# Designing a minibinder against Cas2

The target is the CRISPR-associated endoribonuclease Cas2 from the TACK group.

Target sequence: MFSVFYLRTLVFYDLSDDKRRSRLRDHLRSYGLRRIQYSGFIGDINPHDRHLLAIEVRKFIREERESVYIVPLCNRCVRLCKIISAKPVSIVEESEVEVV

Starting binder sequence: NPYEGLSPDEAYDKLNRMLAEMEEIYRRETRRYLLEMFKLQAQMAEVEASEDMDEAELARLELEFAQTLVAMLTFMTDMEEEAAAINAAAQ

Co-folded model of the target and the binder:
Amino acid sequence: MFSVFYLRTLVFYDLSDDKRRSRLRDHLRSYGLRRIQYSGFIGDINPHDRHLLAIEVRKFIREERESVYIVPLCNRCVRLCKIISAKPVSIVEESEVEVV
Amino acid sequence: NPYEGLSPDEAYDKLNRMLAEMEEIYRRETRRYLLEMFKLQAQMAEVEASEDMDEAELARLELEFAQTLVAMLTFMTDMEEEAAAINAAAQ
């Protein structure tokens, strides 16, 4: 069972339409997520917003082969990724996004 | 030069086939990694919920998850760079 304390969240998508991908990216940015890969976003979102996001992304999916993956990460897994990586990757680096 | 001796139309056709093949591999392997990650998260949740939580087993699963995640991200980056190189070579 995943802890409700998981704020760090990855979102990957596999959509076939350019316009729908662009609209999904704008939607993810509205949650404060930032792009880290061609089809991947990361950020800290609370569990309530993550639940809402999971519901909302369904309307971007139009074909059976399309998908949106939402992956909560625990802090220990993020730390392990930093240790394993030979070079820093965007998802394992300490975020420059901070409250100031 | 993978396009040597080809007409412009033939070169565009070869480019499109190469990129389509790469896209298929990218989608298939990324999905495989993600499904394995969800499977590992389910296993971690099961261990955490047990009354006799095995901390060593949990740590082992967390490491495997992190290794899978890093492998997926490395694969995605490598494929994106290869696709960019193919597009650059076709100019």
């Amino acid at each position: 069972m995943f802890s409700v304390f998981y704020l760090r969240t990855l979102v990957f998508y596999d959509l076939s339409d350019d316009k729908r991908r662009s609209r999904l990216r704008d939607h993810l940015r509205s949650y404060g997520l930032r792009r880290i890969q061609y089809s991947g976003f990361i950020g800290d979102i609370n569990p309530h917003d993550r639940h809402l996001l999971a519901i909302e992304v369904r309307k971007f999916i139009r074909e059976e082969r399309e998908s949106v993956y939402i992956v909560p990460l625990c802090n220990r897994c993020v730390r392990l990724c930093k240790i394993i990586s030979a070079k820093p990757v965007s998802i394992v680096e300490e975020s420059e996004v901070e409250v100031v | 030069n993978p396009y040597e001796g080809l007409s412009p139309d033939e070169a565009y056709d070869k480019l499109n086939r190469m990129l389509a093949e790469m896209e298929e591999i990218y989608r298939r392997e990324t999905r495989r990694y993600l499904l394995e990650m969800f499977k590992l998260q389910a296993q971690m949740a099961e261990v955490e919920a047990s009354e006799d939580m095995d901390e060593a087993e949990l740590a082992r699963l967390e490491l495997e998850f992190a290794q899978t995640l890093v492998a997926m991200l490395t694969f995605m980056t490598d494929m994106e760079e290869e696709a960019a190189a193919i597009n650059a070579a076709a100019q």

Every structure and every change in binding described here is computed, not measured.

## The middle of helix 2 and the target's Tyr38 loop

Can you work out how the binder substitutions Gln67→Glu/Leu69→Tyr affect recognition of the target? Predicted recognition suffers badly. In the starting binder's helix 2, Gln67 rests on target Ile84, and Leu69 nestles among target Leu10, Leu73, Cys81 and Ile91. The variant cannot be placed reliably. Tyrosine may be too bulky for that hydrophobic pocket, though the new charge could also matter.

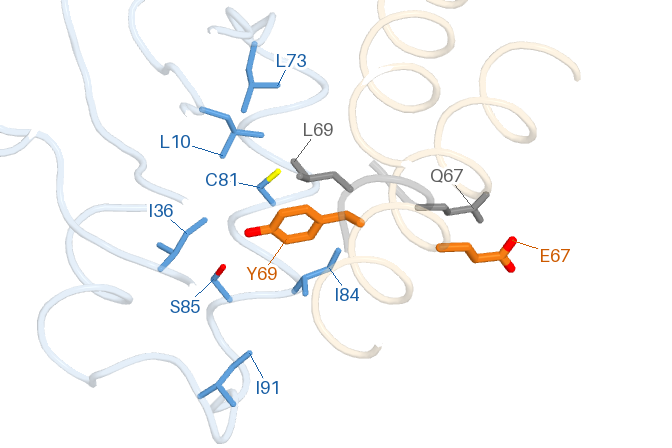
Gln67→Glu/Leu69→Tyr near target Leu10, Leu73, Cys81 and Ile84, with old side chains gray, new ones orange and target residues blue. In every panel, a dashed line is a polar contact in that particular model; only those that persist from model to model count as bonds in the text.

What is the expected affinity change for Arg27→Phe? An increase. In helix 1, arginine forms a salt bridge with target Asp14 but sits near the positive target Arg65. Phenylalanine lies against target Asp14, Tyr38 and Ser39, and binder Glu23 gains a hydrogen bond to that tyrosine. Broader packing and less repulsion probably outweigh the lost bridge. This design becomes the parent sequence, the one on which further substitutions are made and judged.

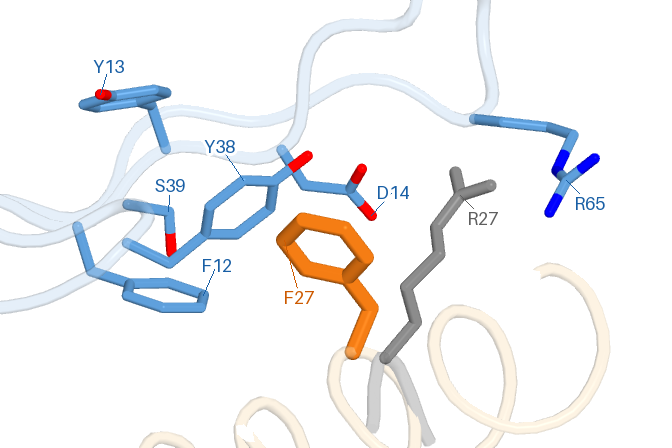
Arg27→Phe beside target Asp14, Tyr38, Ser39 and Arg65.

Does Glu23→Tyr impair binding? No, predicted binding is left intact. A hydrogen bond to target Tyr38 gives way to packing against the same residue, apparently an even trade. The parent sequence keeps Glu23.

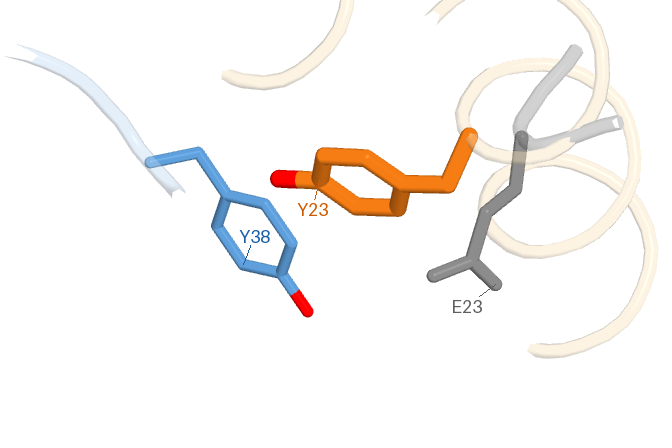
Glu23→Tyr beside target Tyr38.

## The ends of helix 2 and the flank of helix 1

Is Glu62→Tyr/Val70→Met a stronger or weaker binder than the parent sequence? It is predicted to be much weaker. Tyr62 still touches target Arg76 and Cys77 and adds Cys74, but loses glutamate's salt bridge to Arg76. Met70 keeps valine's contacts with target Cys81 and Ile84 and adds Val89. Extra contacts are no guarantee of improvement: the lost charge pair or crowding by methionine may cost more.

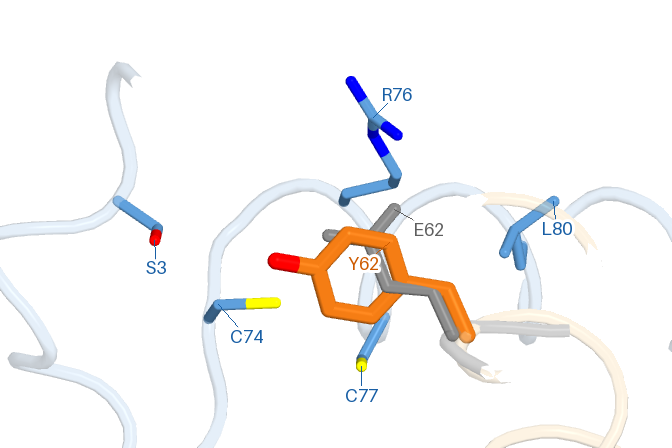
Glu62→Tyr near target Cys74, Arg76 and Cys77.

How would you characterise the impact of Met37→Phe/Glu80→Leu on the bound state? The modelled complex is strongly destabilised, with no dependable arrangement. Met37 only grazes target Val71, whereas Glu80 lies against target Tyr38 and hydrogen-bonds to its backbone. Leucine's side chain cannot make that bond, but either substitution could be responsible.

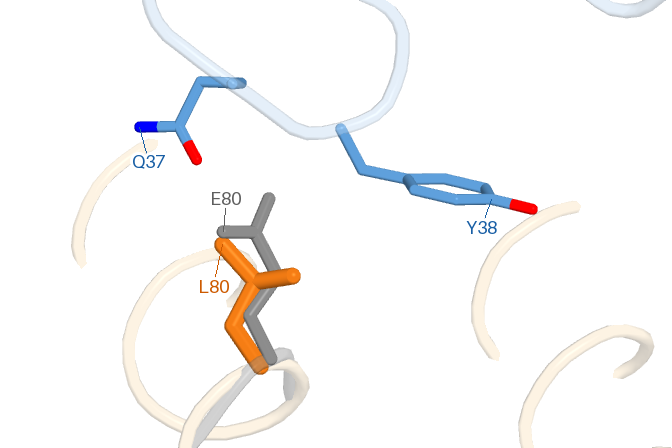
Glu80→Leu, overlaid on the earlier design's pose, near target Gln37 and Tyr38.

What does Leu63→Glu do to recognition? Predicted recognition suffers. Both side chains merely brush target Leu80 and Ile84, so the contacts do not explain the decline.

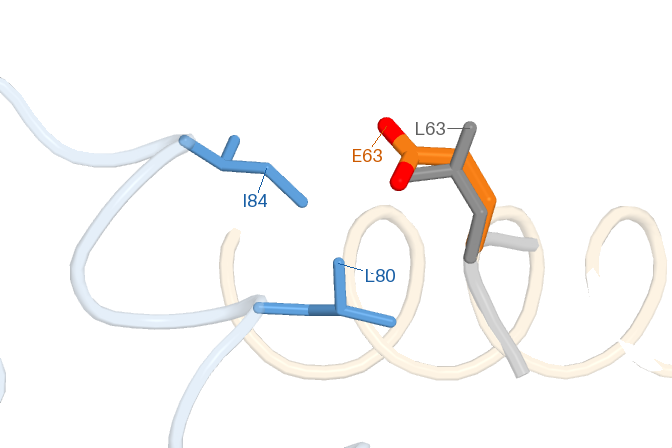
Leu63→Glu near target Leu80 and Ile84.

What affinity change would you expect from Arg31→Lys? None to speak of is predicted. Although Arg31 pairs with target Asp14 in the starting design, in the parent sequence it only skims target Tyr69. Lysine does likewise and is not retained.

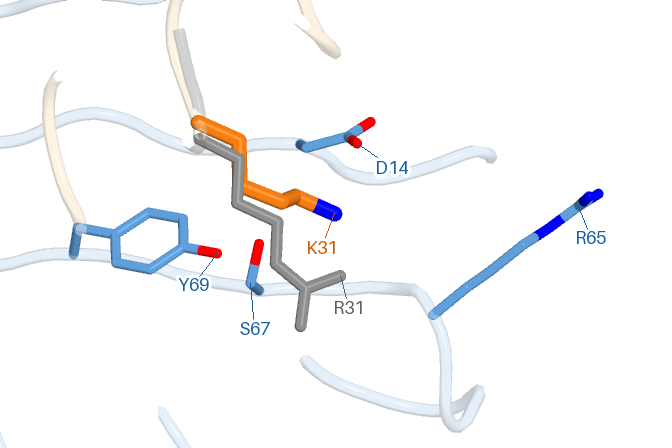
Arg31→Lys near target Asp14, Arg65 and Tyr69.

Does Glu62→Trp/Val70→Ala impair binding? Yes, predicted binding is severely impaired, and no convincing complex emerges. Tryptophan cannot form the salt bridge to target Arg76, and alanine offers less surface to target Cys81 and Ile84. Their effects cannot be separated here.

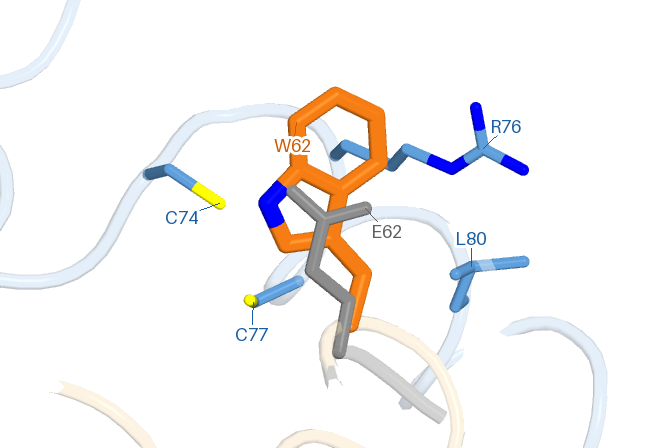
Glu62→Trp near target Arg76, Cys77 and Leu80.

Which better describes Glu24→Asp, a stronger binder or a weaker one? Neither; it is predicted to bind equivalently. Neither acid makes a lasting contact with the target, which probably explains the indifference. Glu24 stays.

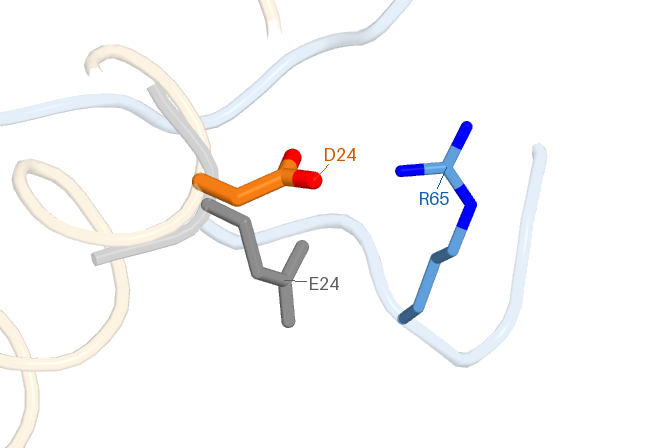
Glu24→Asp with target Arg65.

## Around target Phe12 and Gln37

How does Thr30→Gln/Leu63→Glu affect the bound state? The modelled complex is stabilised. Thr30 has no steady partner, but the longer glutamine reaches target Ser39 with a hydrogen bond. Position 63 still only brushes the target. Elsewhere, binder Leu73 gains a backbone hydrogen bond to target Gln37, while binder Leu69 loses touch with target Ile91. Because Leu63→Glu alone is unfavorable, Gln30 is the likely source of the gain. Both substitutions enter the parent sequence.

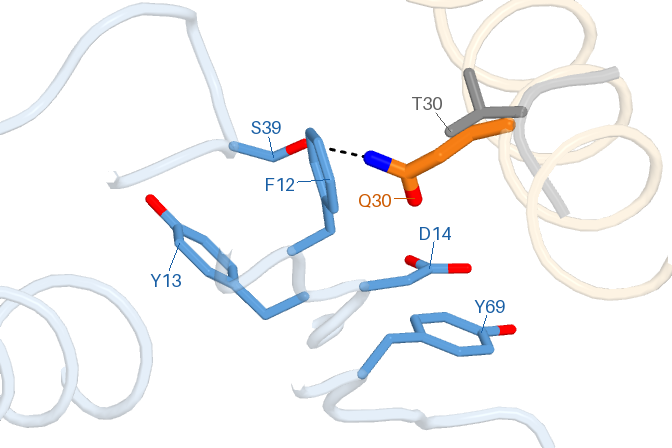
Thr30→Gln near target Phe12, Tyr13 and Ser39.

How well does the binder recognise the target after Leu73→Asp? Far less well, by prediction, and its placement becomes uncertain. Binder Leu73 lies against target Phe12 and Ile91. Aspartate would put a charge on that nonpolar surface, probably at a steep cost in lost hydration.

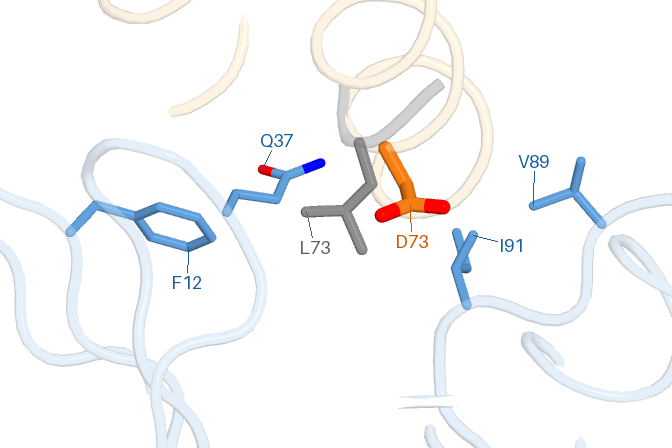
Leu73→Asp, overlaid on the earlier design's pose, near target Phe12, Gln37 and Ile91.

What is the expected affinity change for Met76→His? An increase. Histidine preserves methionine's packing against target Phe12 and Gln37 and adds a hydrogen bond to Gln37, so a polar ring seems to suit this partly polar site. Binder Glu23 also gains a salt bridge to target Arg21 and packing against target Tyr38, while binder Phe27 now touches that arginine. His76 is carried forward.

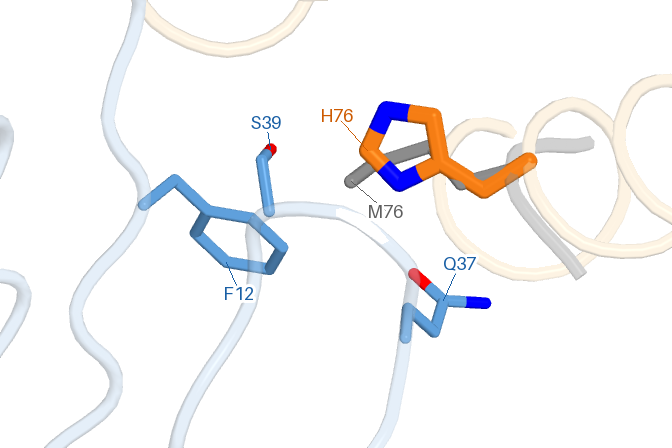
Met76→His near target Phe12, Gln37 and Ser39.

## Along both binder helices

Does Phe65→His impair binding? Yes, predicted binding falls sharply. Phenylalanine sits against target Leu73 and Cys77, whereas histidine holds no steady contact. The binder shifts, and its Glu62, Gln67 and Val70 lose their packing against target Cys77, Ile84 and Cys81, respectively. The smaller, more polar ring appears to be a poor anchor on this hydrophobic patch.

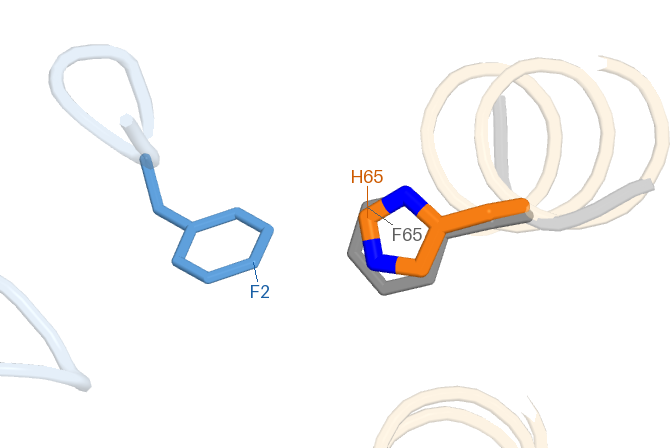
Phe65→His, with the old binder overlaid on the new pose, near target Phe2.

Is Phe27→Ile a stronger or weaker binder than the parent sequence? A far weaker one is predicted, with no trustworthy pose. Phe27 spans target Asp14, Arg21, Tyr38 and Ser39. Since arginine also supports a complex here, reach and a flat end group may matter more than hydrophobicity, and the short, branched isoleucine has neither.

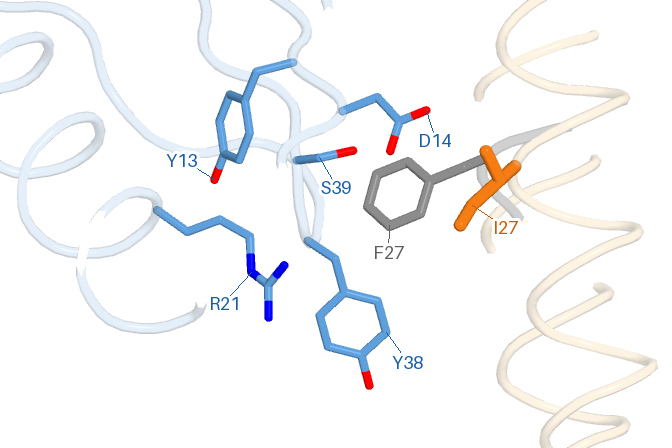
Phe27→Ile near target Asp14, Arg21, Tyr38 and Ser39.

How would you describe the bound state after Glu81→Lys? Its computed stability is essentially unaltered. Neither side chain engages the target steadily, and binder Val70 loses a contact with target Ser85 at no evident cost. The parent sequence keeps Glu81.

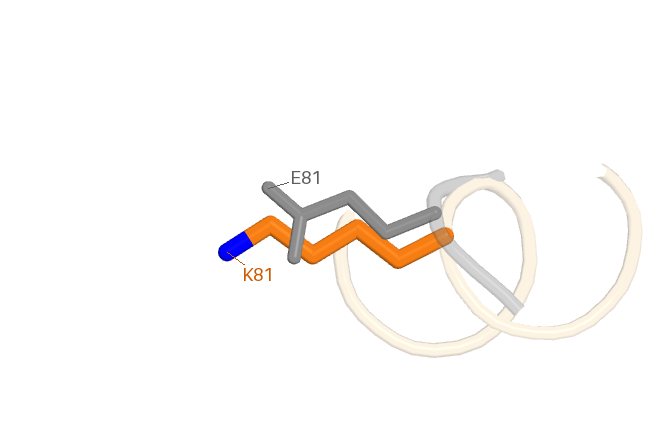
Glu81→Lys, with no target residue close enough to draw.

What effect does Glu23→Leu/Leu69→Tyr have on recognition? Predicted recognition suffers greatly, and the binder finds no reliable position. Leucine cannot reproduce Glu23's salt bridge to target Arg21 or its hydrogen bond to target Tyr38. Tyrosine would have to fit where Leu69 meets target Leu10, Leu73 and Cys81. Both designs containing Tyr69 fare badly, which casts suspicion on it, though neither tests it alone.

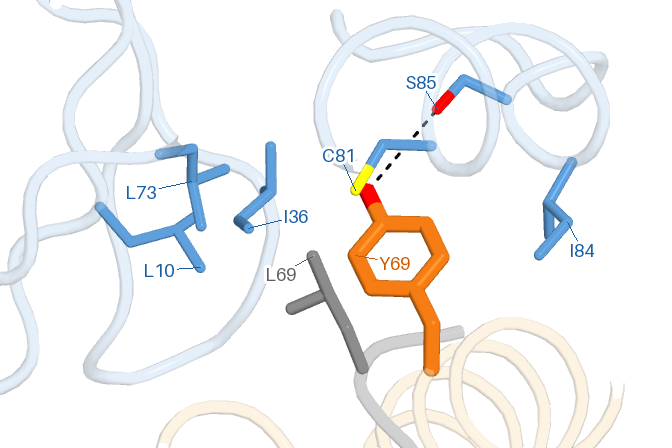
Leu69→Tyr near target Leu10, Leu73 and Cys81.

What affinity change is expected for Phe27→Leu/Gln30→Ile? A large predicted decrease, with no well-defined complex. In the parent sequence, Gln30 touches target Phe12 and hydrogen-bonds to target Ser39 and the backbone of target Tyr13. Isoleucine cannot supply those bonds, and leucine lacks the broad ring that Phe27 lays against the target. Either loss, or both, could explain the result.

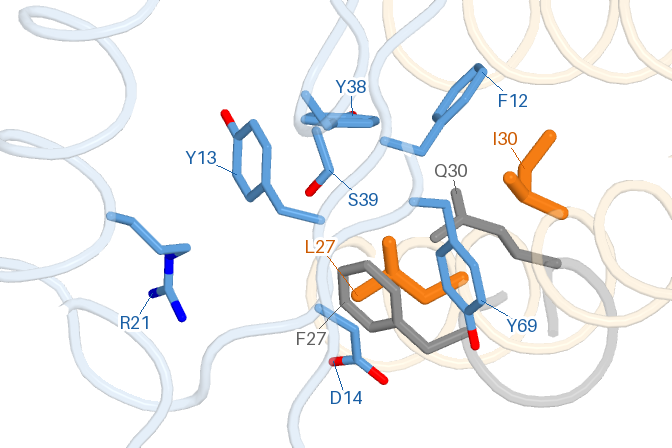
Phe27→Leu/Gln30→Ile near target Phe12, Tyr13, Tyr38 and Ser39.

## What this Cas2 surface wants from a binder

The best design carries Arg27→Phe/Thr30→Gln/Leu63→Glu/Met76→His. It is predicted to bind far better than the starting design, and its interface is modelled with confidence.

Final binder sequence: NPYEGLSPDEAYDKLNRMLAEMEEIYFREQRRYLLEMFKLQAQMAEVEASEDMDEAELARLEEEFAQTLVAMLTFHTDMEEEAAAINAAAQ

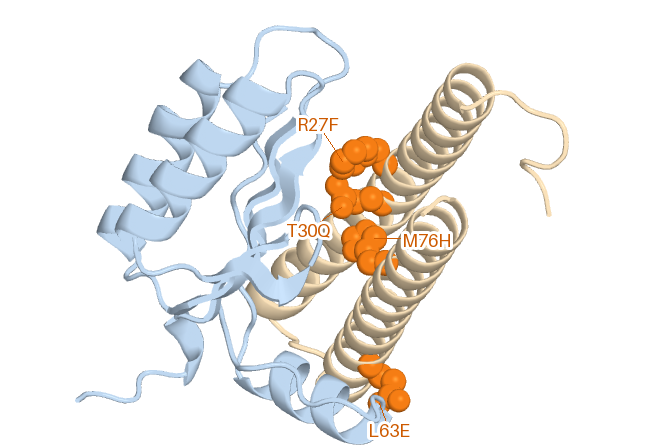
The final complex, with the target pale blue, the binder pale orange and side chains that differ from the start as orange spheres.

On helix 1, the predictions favor an aromatic ring at position 27, against the target's Tyr38 loop, and a hydrogen-bonding glutamine at 30, reaching target Ser39 and the Tyr13 backbone. Binder Leu34 and Phe38 pack around target Tyr69, although no design tests them.

On helix 2, they favor hydrophobic Phe65 against target Leu73 and Cys77, and binder Leu73 against target Phe12. Position 76 benefits from a histidine that both packs and hydrogen-bonds to target Gln37. Paired substitutions suggest, less firmly, keeping aliphatic Leu69 and Val70, acidic Glu62 opposite target Arg76, and Glu80 at the backbone of target Tyr38.

The predictions argue against polar replacements at binder positions 65 and 73, branched aliphatic side chains at 27, and probably tyrosine at 69. The substitutions tried at 24, 31 and 81 offer nothing, and Glu63 looks like a passenger rather than a feature to copy. Overall, they favor preserving the hydrophobic core and adding hydrogen bonds where the target offers a polar partner.